# A strand and a helix against a DUF982 domain: following one binder design run

One exposed phenylalanine gives this target site its character. It lies in a loop just after the target's first strand, with a basic helix close by, and a binder has to cover it while also pairing with the strand. The target is a DUF982 domain-containing protein from Neorhizobium, and the binder is a 91-residue minibinder. All the structures and outcomes here were computed by a structure prediction model, and no experiment has tested them.

Target sequence: MSIVIETKFDVRWREPVWVKTAAGTPEAVRGPRQALQYLTRRSPVVDNAAFDRAKHTCVAALRKEASCDAARQSFITATRQAHLDA

Starting binder sequence: NRRRDDEDDPNVFEGFTVSAIARVTPNPDGTLTLDMKFHVEYKDGTFSMDVEEIITAPGGITEIEIVEIMIRYAFRVTRRAKRILRRLRLQ

The two are predicted to dock like this:
């Protein structure tokens, strides 16, 4: 018996979320796929429940099981808490 | 030697609609078979591509980890699609 995971990777938010690159310069994150990749790159620096919730919500949005806005808000919360907002 | 693809270009999917379906099947040895089918389409509808990748993954990985694998392969597939499209447009 197998499980099927269906995703759309090109889903975008209407308004970007501004965060810091590793160099501290501003970067625009424009959807749940970009957000998940950002959180994954930053996870070893910040270990908190907000990052984990944001990763889960972004995955759910890519699977169309949660709204893109829910993923966006969860990502904003995680990055602000970690002082990664720009 | 494994080609290094971790240079994350945030614009790799620019201009493309990219989707994937992964069928995740447990193996008798406790690993998972991930049969991933990708569909990549240029936004103007003039080009599309379907690619299948089948891999074996550790049995303990989470849904997030599976989606992260799918994204890594989606980058590879989309890069290939971009190269093909560029060559078609340079004629």
């Amino acid at each position: 018996m197998s499980i099927v995971i269906e995703t759309k990777f090109d889903v975008r938010w209407r308004e970007p979320v501004w965060v810091k690159t590793a160099a501290g310069t501003p970067e625009a994150v424009r959807g749940p796929r970009q957000a998940l990749q950002y959180l994954t790159r930053r996870s070893p620096v910040v270990d908190n429940a907000a990052f984990d919730r944001a990763k889960h919500t972004c995955v759910a949005a890519l699977r169309k099981e949660a709204s893109c806005d829910a993923a966006r808000q969860s990502f904003i919360t995680a990055t602000r808490q970690a002082h990664l907002d720009a | 030697n494994r080609r290094r693809d971790d240079e994350d270009d945030p614009n790799v999917f620019e201009g493309f609609t990219v989707s994937a379906i992964a069928r995740v099947t447990p193996n008798p040895d406790g690993t998972l078979t991930l049969d991933m089918k990708f569909h990549v389409e240029y936004k103007d509808g003039t080009f599309s591509m379907d690619v299948e990748e089948i891999i074996t993954a550790p049995g303990g990985i989470t849904e997030i980890e599976i989606v992260e694998i799918m994204i890594r392969y989606a980058f590879r597939v989309t890069r290939r699609a971009k190269r093909i499209l560029r060559r078609l447009r340079l004629q």

The phenylalanine is the target's F9. In the starting model, the binder's first strand ran along the target's edge strand, with V18, A20, A22 and V24 pairing through their backbones with F9, T7, I5 and I3. The binder's F13, in the loop before that strand, covered F9 and R33. The binder's helix, from E63 to F75, lay across the target's helical face: E63 formed a salt bridge with R63, I64 sat among K55, H56 and V59, and I71 reached F9, R33 and Q37.

## 1. F13E + V67P

The status of this double mutant was a large predicted loss of affinity against the best design so far, here the starting design, which was kept. F13 had lain against the target's F9 and R33, and V67, in the binder's helix, against V59. With glutamate and proline in their places, the model gave no trustworthy placement for either residue. Proline commonly disrupts a helix, which may have contributed, but the glutamate also removed an aromatic contact, and the two effects cannot be separated.

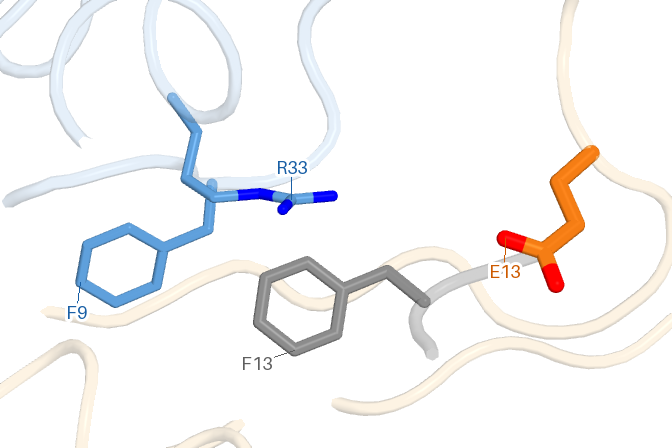
F13E laid onto the earlier design's pose, with the old side chain in gray, the new one in orange and the target's F9 and R33 in blue. Here and below, any dashes link polar atoms that lie close in one sampled model; a bond that most other predictions lack is treated as absent in the text.

## 2. E63M + I64F

Taken on its own, this mutant was predicted to bind the target less tightly than the best design so far, and it was set aside. Both edits fell at the start of the binder's helix. E63 had paired its negative charge with the target's R63 and touched V59; M63 still touched R63 and gained I5, but carried no charge. I64 had nestled among K55, H56 and V59, whereas F64 leaned on L36 and K55. The lost charge pairing is a plausible reason for the decline, though the phenylalanine may share the blame.

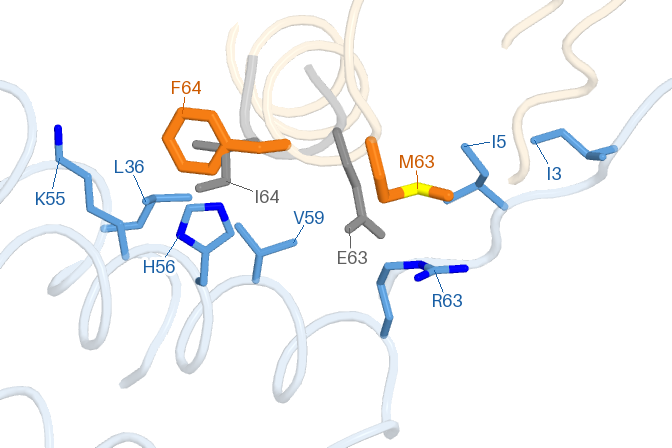
E63M and I64F at the start of the binder's helix, with the target's I3, I5, L36, K55, H56, V59 and R63.

## 3. V24A + I64F + E68N

Predicted binding strength for this triple mutant came out lower than for the best design so far, which stayed in place. On the strand, A24 kept the backbone pairing with the target's I3. On the helix, F64 held all of isoleucine's contacts and added L36. E68 had hydrogen-bonded to T40, while N68 made only a faint contact with L36. E63 also lost its packing against V59 and R63. The missing hydrogen bond may have mattered, but three edits arrived together and none can be singled out.

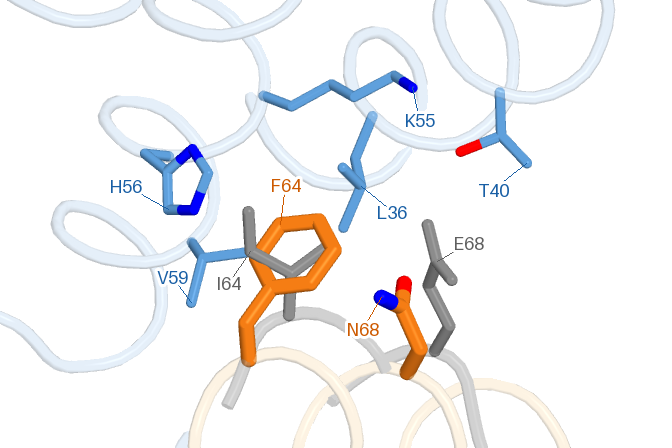
I64F and E68N on the binder's helix, with the target's L36, T40, K55, H56 and V59.

## 4. V67I

With this single edit tried, the model had binding to the target holding steady, and the best design so far was not replaced. V67 sits mid-helix against the target's V59, and the slightly larger isoleucine made the same contact. Around it, M70 gained a contact with F9, while I71 and F75 let go of Q37. Swapping one aliphatic side chain for another probably preserved the greasy character this spot needs.

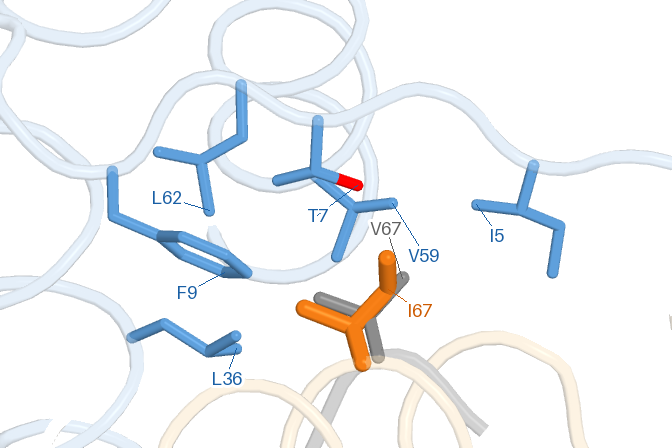
V67I in the middle of the binder's helix, with the target's I5, T7, F9, L36, V59 and L62.

## 5. S19E

If the binder carried this edit, it would be expected to bind the target about as strongly as the best design so far, which remained the reference. S19 lies on the first strand, beside the target's K8. Glutamate brought a negative charge toward that lysine and kept the contact, but the model showed no distinct salt bridge. That may be why the opposite charge brought no visible gain.

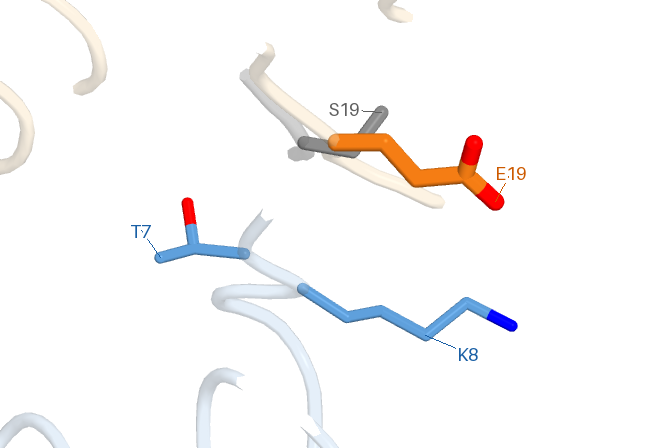
S19E on the binder's first strand, with the target's T7 and K8.

## 6. F13Y + V18Y + I64L

The status of this triple mutant was affinity greatly diminished, by prediction, against the best design so far, which was retained. Y13 kept R33 but lost F9. Y18 still paired with F9 through its backbone and lay against it, yet the backbone hydrogen bond to D10 disappeared. L64 kept K55 and H56 but not V59. S19 and M70 also lost their contacts with K8 and I5. The weakened grip around F9 and D10 fits the result, but the edits cannot be ranked against one another.

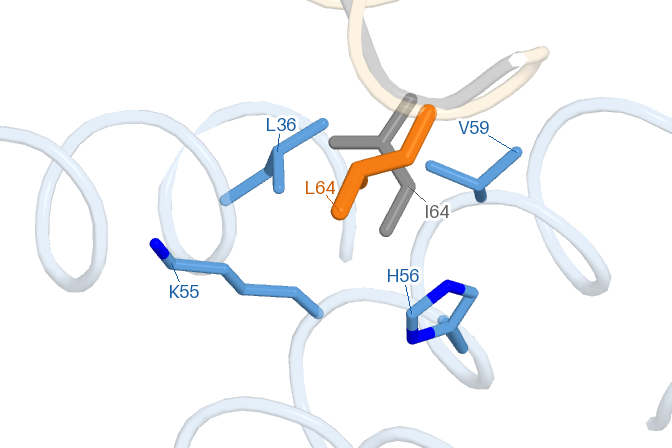
I64L on the binder's helix, with the target's L36, K55, H56 and V59.

## 7. I71L

Taken alone, this mutant was predicted to bind the target as tightly as the best design so far, which was left unchanged. I71 sits on the helix facing the target's F9, R33 and Q37, and L71 touched all three. Nearby, E68 formed a salt bridge with K55, while A20 lost its contact with F9. Leucine and isoleucine are similar in size and greasiness, which probably explains why the swap was tolerated.

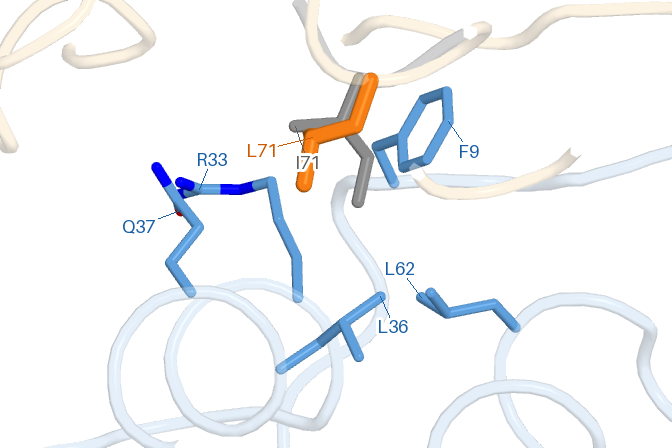
I71L on the binder's helix, with the target's F9, R33, L36, Q37 and L62.

## 8. A20L + R23W + I64P

Predicted binding strength for this mutant was far lower than for the best design so far, and it was dropped. The whole pose moved. A20 had paired with the target's T7, but L20 paired with I5, and A22 and V24 slid along to I3 and M1. R23 had hydrogen-bonded to S2, while W23 only grazed M1 and S2. P64 kept its neighbors K55, H56 and V59, so those contacts alone do not reveal the problem. The bulk of leucine in alanine's place may have pushed the strand out of register, though the other edits could have contributed.

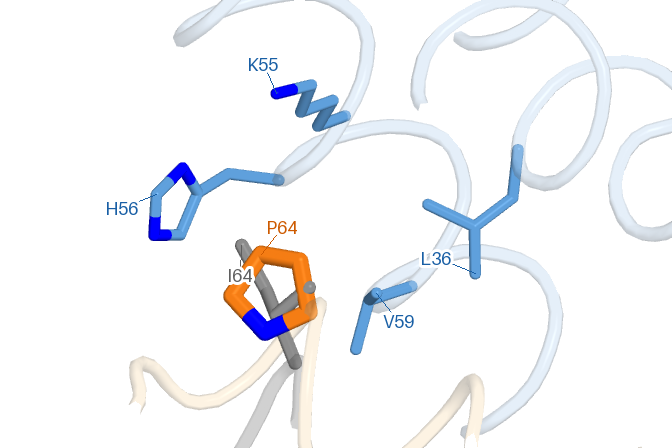
I64P on the binder's helix, with the target's L36, K55, H56 and V59.

## 9. E14Q + T25S + I64R

With these three edits tried, the model had binding dropping sharply, and the best design so far stood. Position 14, in the loop, had no steady contact with the target before or after. At the end of the strand, S25 kept a light touch on S2 but lost M1. On the helix, R64 stayed near K55 and V59, lost H56, and placed its positive charge close to that of K55. That repulsion is the clearest candidate for the loss, but the edits were not tested separately.

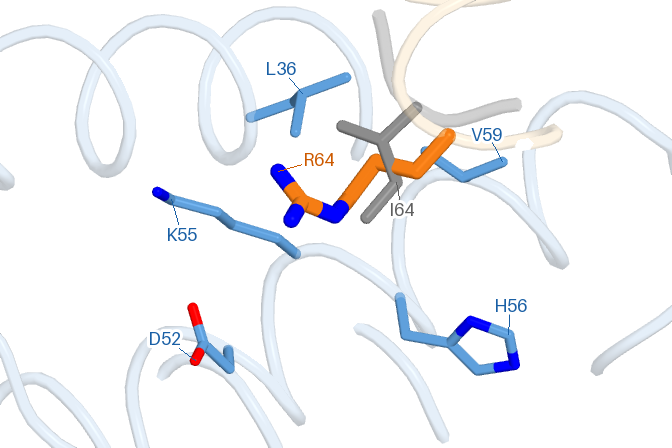
I64R on the binder's helix, with the target's L36, D52, K55, H56 and V59.

## 10. F75N

If the binder carried this edit, it would be expected to bind the target more strongly than the best design so far, so F75N was carried forward. F75 sits near the end of the contacting part of the helix, where it had lain against the target's Q37. N75 made no steady contact at all. The gain therefore came with one contact fewer, and the contacts do not explain it.

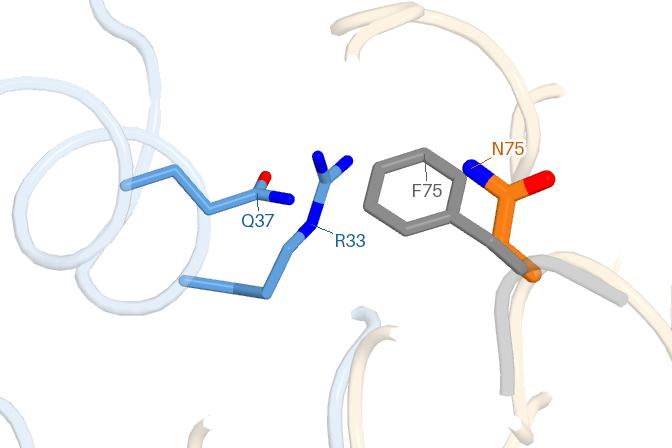
F75N on the binder's helix, with the target's R33 and Q37.

## 11. F16L + E63K + M70F

The status of this mutant was a large predicted loss of affinity against the best design so far, now the one carrying N75, which was kept. F16 had only brushed the target's D10, E63 had bridged to R63, and M70 had covered I5. None of the three replacements could be placed with confidence. Lysine at 63 would set a positive charge against the positive R63, a likely handicap, but the other edits may have added to it.

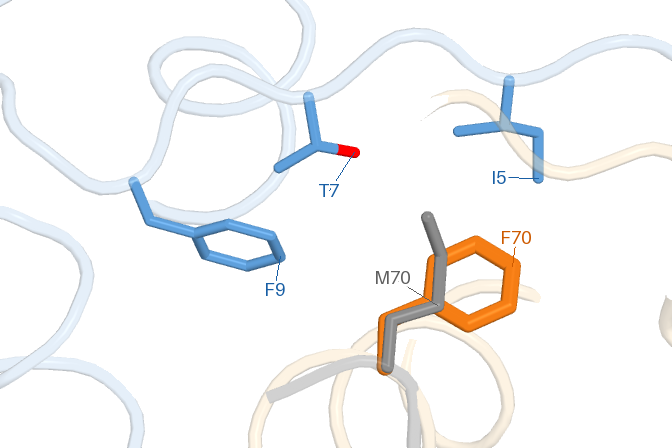
M70F on the binder's helix, with the target's I5, T7 and F9.

## 12. N11M

Taken alone, this mutant was predicted to bind the target as tightly as the best design so far, which was not replaced. N11 sits in the loop before the first strand and had made only a light contact with the target's Q34. M11 made no steady contact. With so little at stake there before the edit, a neutral result is unsurprising.

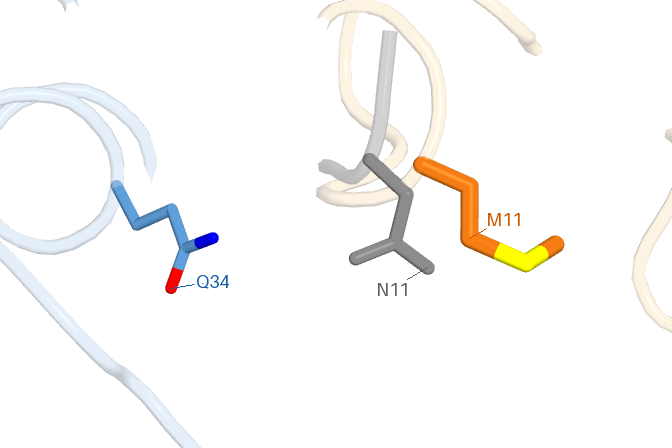
N11M in the binder's loop, with the target's Q34.

## 13. F13V + R23Y

Predicted binding strength for this mutant came out lower than for the best design so far, which was retained. V13 lost the contacts that F13 had made with the target's F9 and R33, and P10 lost its backbone hydrogen bonds to R33 and Q34. On the strand, Y23 gave up the hydrogen bond to S2 and lay on V4 instead, while T25 gained a hydrogen bond to S2. Valine is smaller than phenylalanine and not aromatic, so it probably could not cover F9, though the tyrosine edit is not cleared.

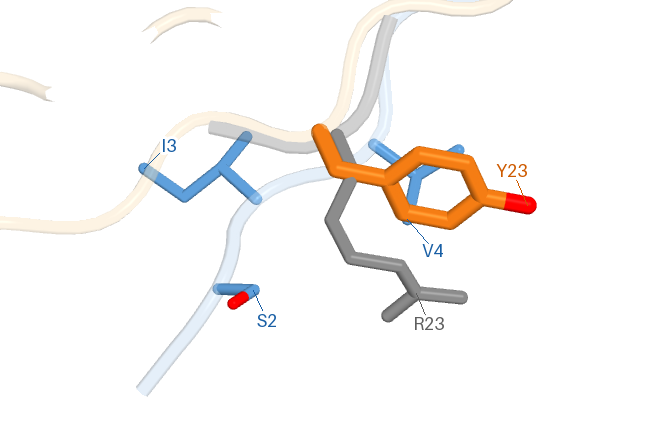
R23Y on the binder's first strand, with the target's S2, I3 and V4.

## 14. T17R + E68L

With this pair tried, the model had binding to the target rising, and both edits were carried forward. On the strand, R17 touched the target's D10 more lightly than T17 had, though it brought an opposite charge nearby. On the helix, E68 had lain on L36 and hydrogen-bonded to T40; L68 gave up that bond and packed against both residues. Leucine's greasy side chain suits L36, a reasonable explanation for the gain, but the share owed to each edit is unknown.

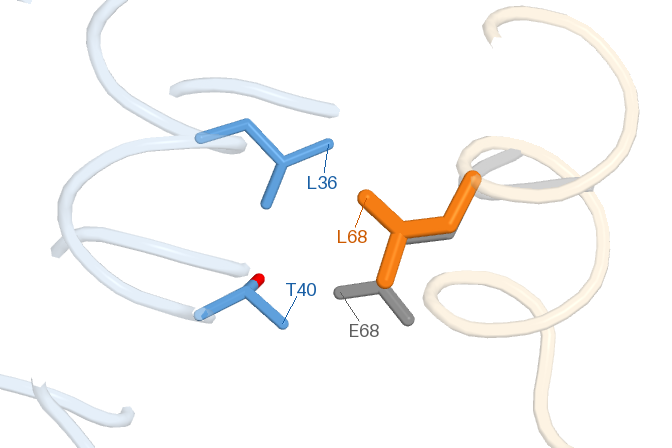
E68L on the binder's helix, with the target's L36 and T40.

## 15. I64V

If the binder carried this edit, it would be expected to bind the target just as strongly as the best design so far, which now held R17, L68 and N75 and stayed as it was. I64 had been resting on K55 and H56; V64 kept H56 and exchanged K55 for V59. Valine is slightly smaller but equally nonpolar, which probably kept the spot satisfied.

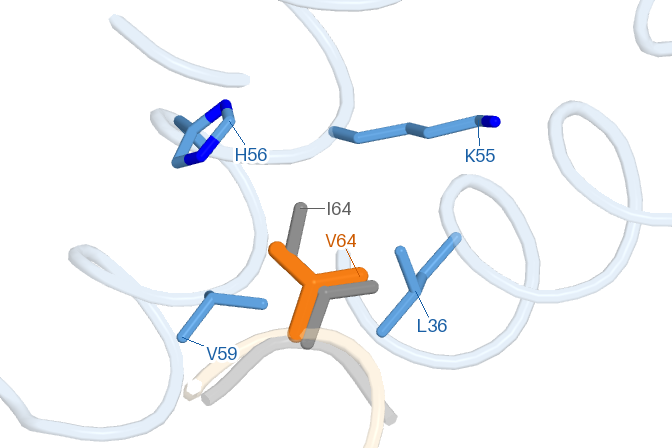
I64V on the binder's helix, with the target's L36, K55, H56 and V59.

## 16. F13Y

The status of this mutant was affinity retained, by prediction, from the best design so far, which was not replaced. Y13 kept the contacts with the target's F9 and R33 and added D10, while P10 lost its backbone hydrogen bond to Q34. Tyrosine keeps the aromatic ring, the likely reason it was tolerated. The same edit had appeared in the sixth mutant, so this result turns suspicion there toward V18Y, I64L or the combination.

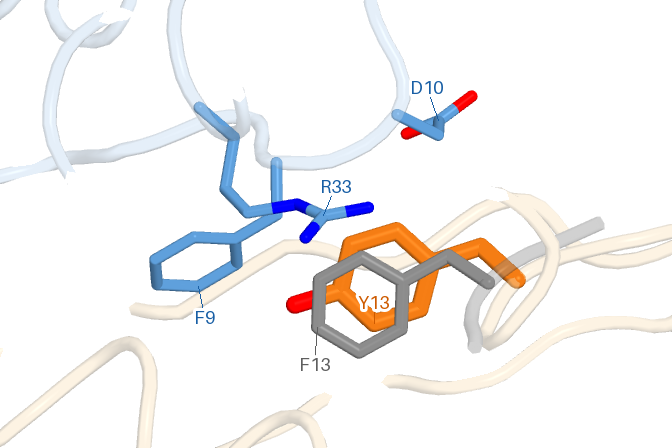
F13Y in the binder's loop, with the target's F9, D10 and R33.

## 17. V18I + A20T + A22M

Taken together, these strand edits gave a mutant predicted to bind the target less tightly than the best design so far, and they were not adopted. V18 had paired with F9 and hydrogen-bonded to D10 through its backbone; I18 only skimmed K8, F9 and D10. T20 and M22 kept their backbone pairing with T7 and I5, but T20 no longer lay against F9. The loosened strand around F9 may account for the decline, without showing which edit caused it.

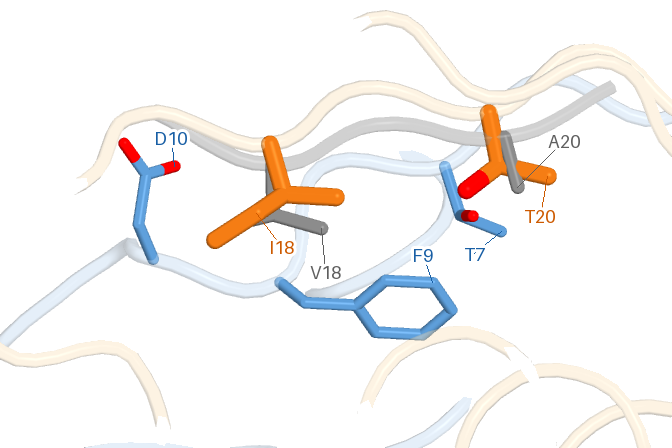
V18I and A20T on the binder's first strand, with the target's T7, F9 and D10.

## 18. I21T + R23T + F38I

Predicted binding strength for this mutant was higher than for the best design so far, and all three edits were carried forward. T21 kept the contact with the target's E6, and T23 still lightly touched I3 and V4, adding S2. Position 38, on the second strand, had no steady contact with the target either way. Elsewhere, A20 gained a backbone hydrogen bond to T7, T25 one to S2, and M70 a contact with T7. Threonine's polar group may suit E6 better than isoleucine did, but the edits were not separated.

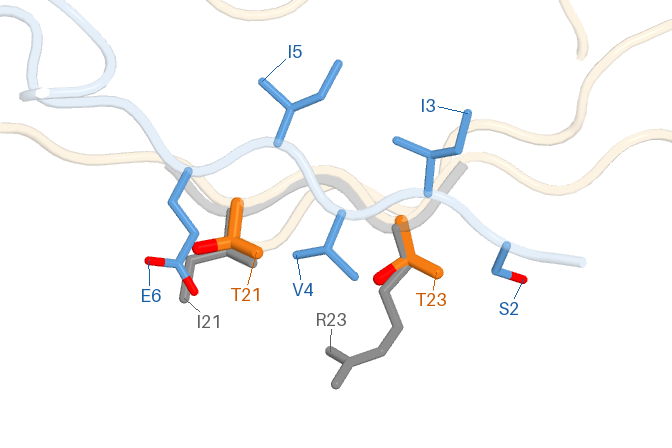
I21T and R23T on the binder's first strand, with the target's S2, I3, V4, I5 and E6.

## The final design

The best design overall was this last mutant, which combined T17R, I21T, R23T, F38I, E68L and F75N. Its predicted binding was far stronger than the starting design's, and the model was confident of the interface.

Final binder sequence: NRRRDDEDDPNVFEGFRVSATATVTPNPDGTLTLDMKIHVEYKDGTFSMDVEEIITAPGGITEIEIVLIMIRYANRVTRRAKRILRRLRLQ

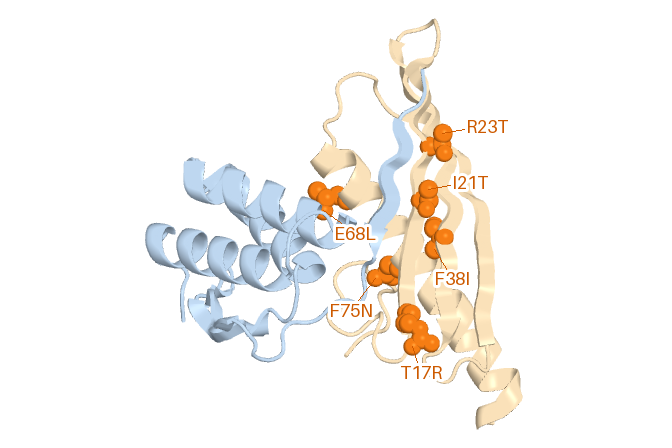
The whole final complex, with the target in pale blue, the binder in pale orange and the side chains that differ from the start as orange spheres.

## What this target wants from a binder

The predictions favor a strand that pairs cleanly with the target's edge strand from I3 to F9. Binder positions 18, 20, 22 and 24 carry that pairing. Small or modest side chains, valine at 18 and alanine at 20, are the safer choice, since every mutant that enlarged them fared worse, though always alongside other edits.

Position 13 should be aromatic to cover F9 and R33. Tyrosine did as well as phenylalanine when tested alone, while valine and glutamate appeared only in mutants that lost ground.

On the helix, positions 64, 67 and 71 favor aliphatic side chains: valine at 64, isoleucine at 67 and leucine at 71 were each tolerated alone. Proline at 64 or 67, and arginine at 64 beside K55, are best avoided, although each was seen only in combination. Position 63 favors a negative charge facing R63, and position 68 seems to welcome leucine against L36. Asparagine at 75, the one improvement tested by itself, is a reminder that more contact does not always mean stronger predicted binding.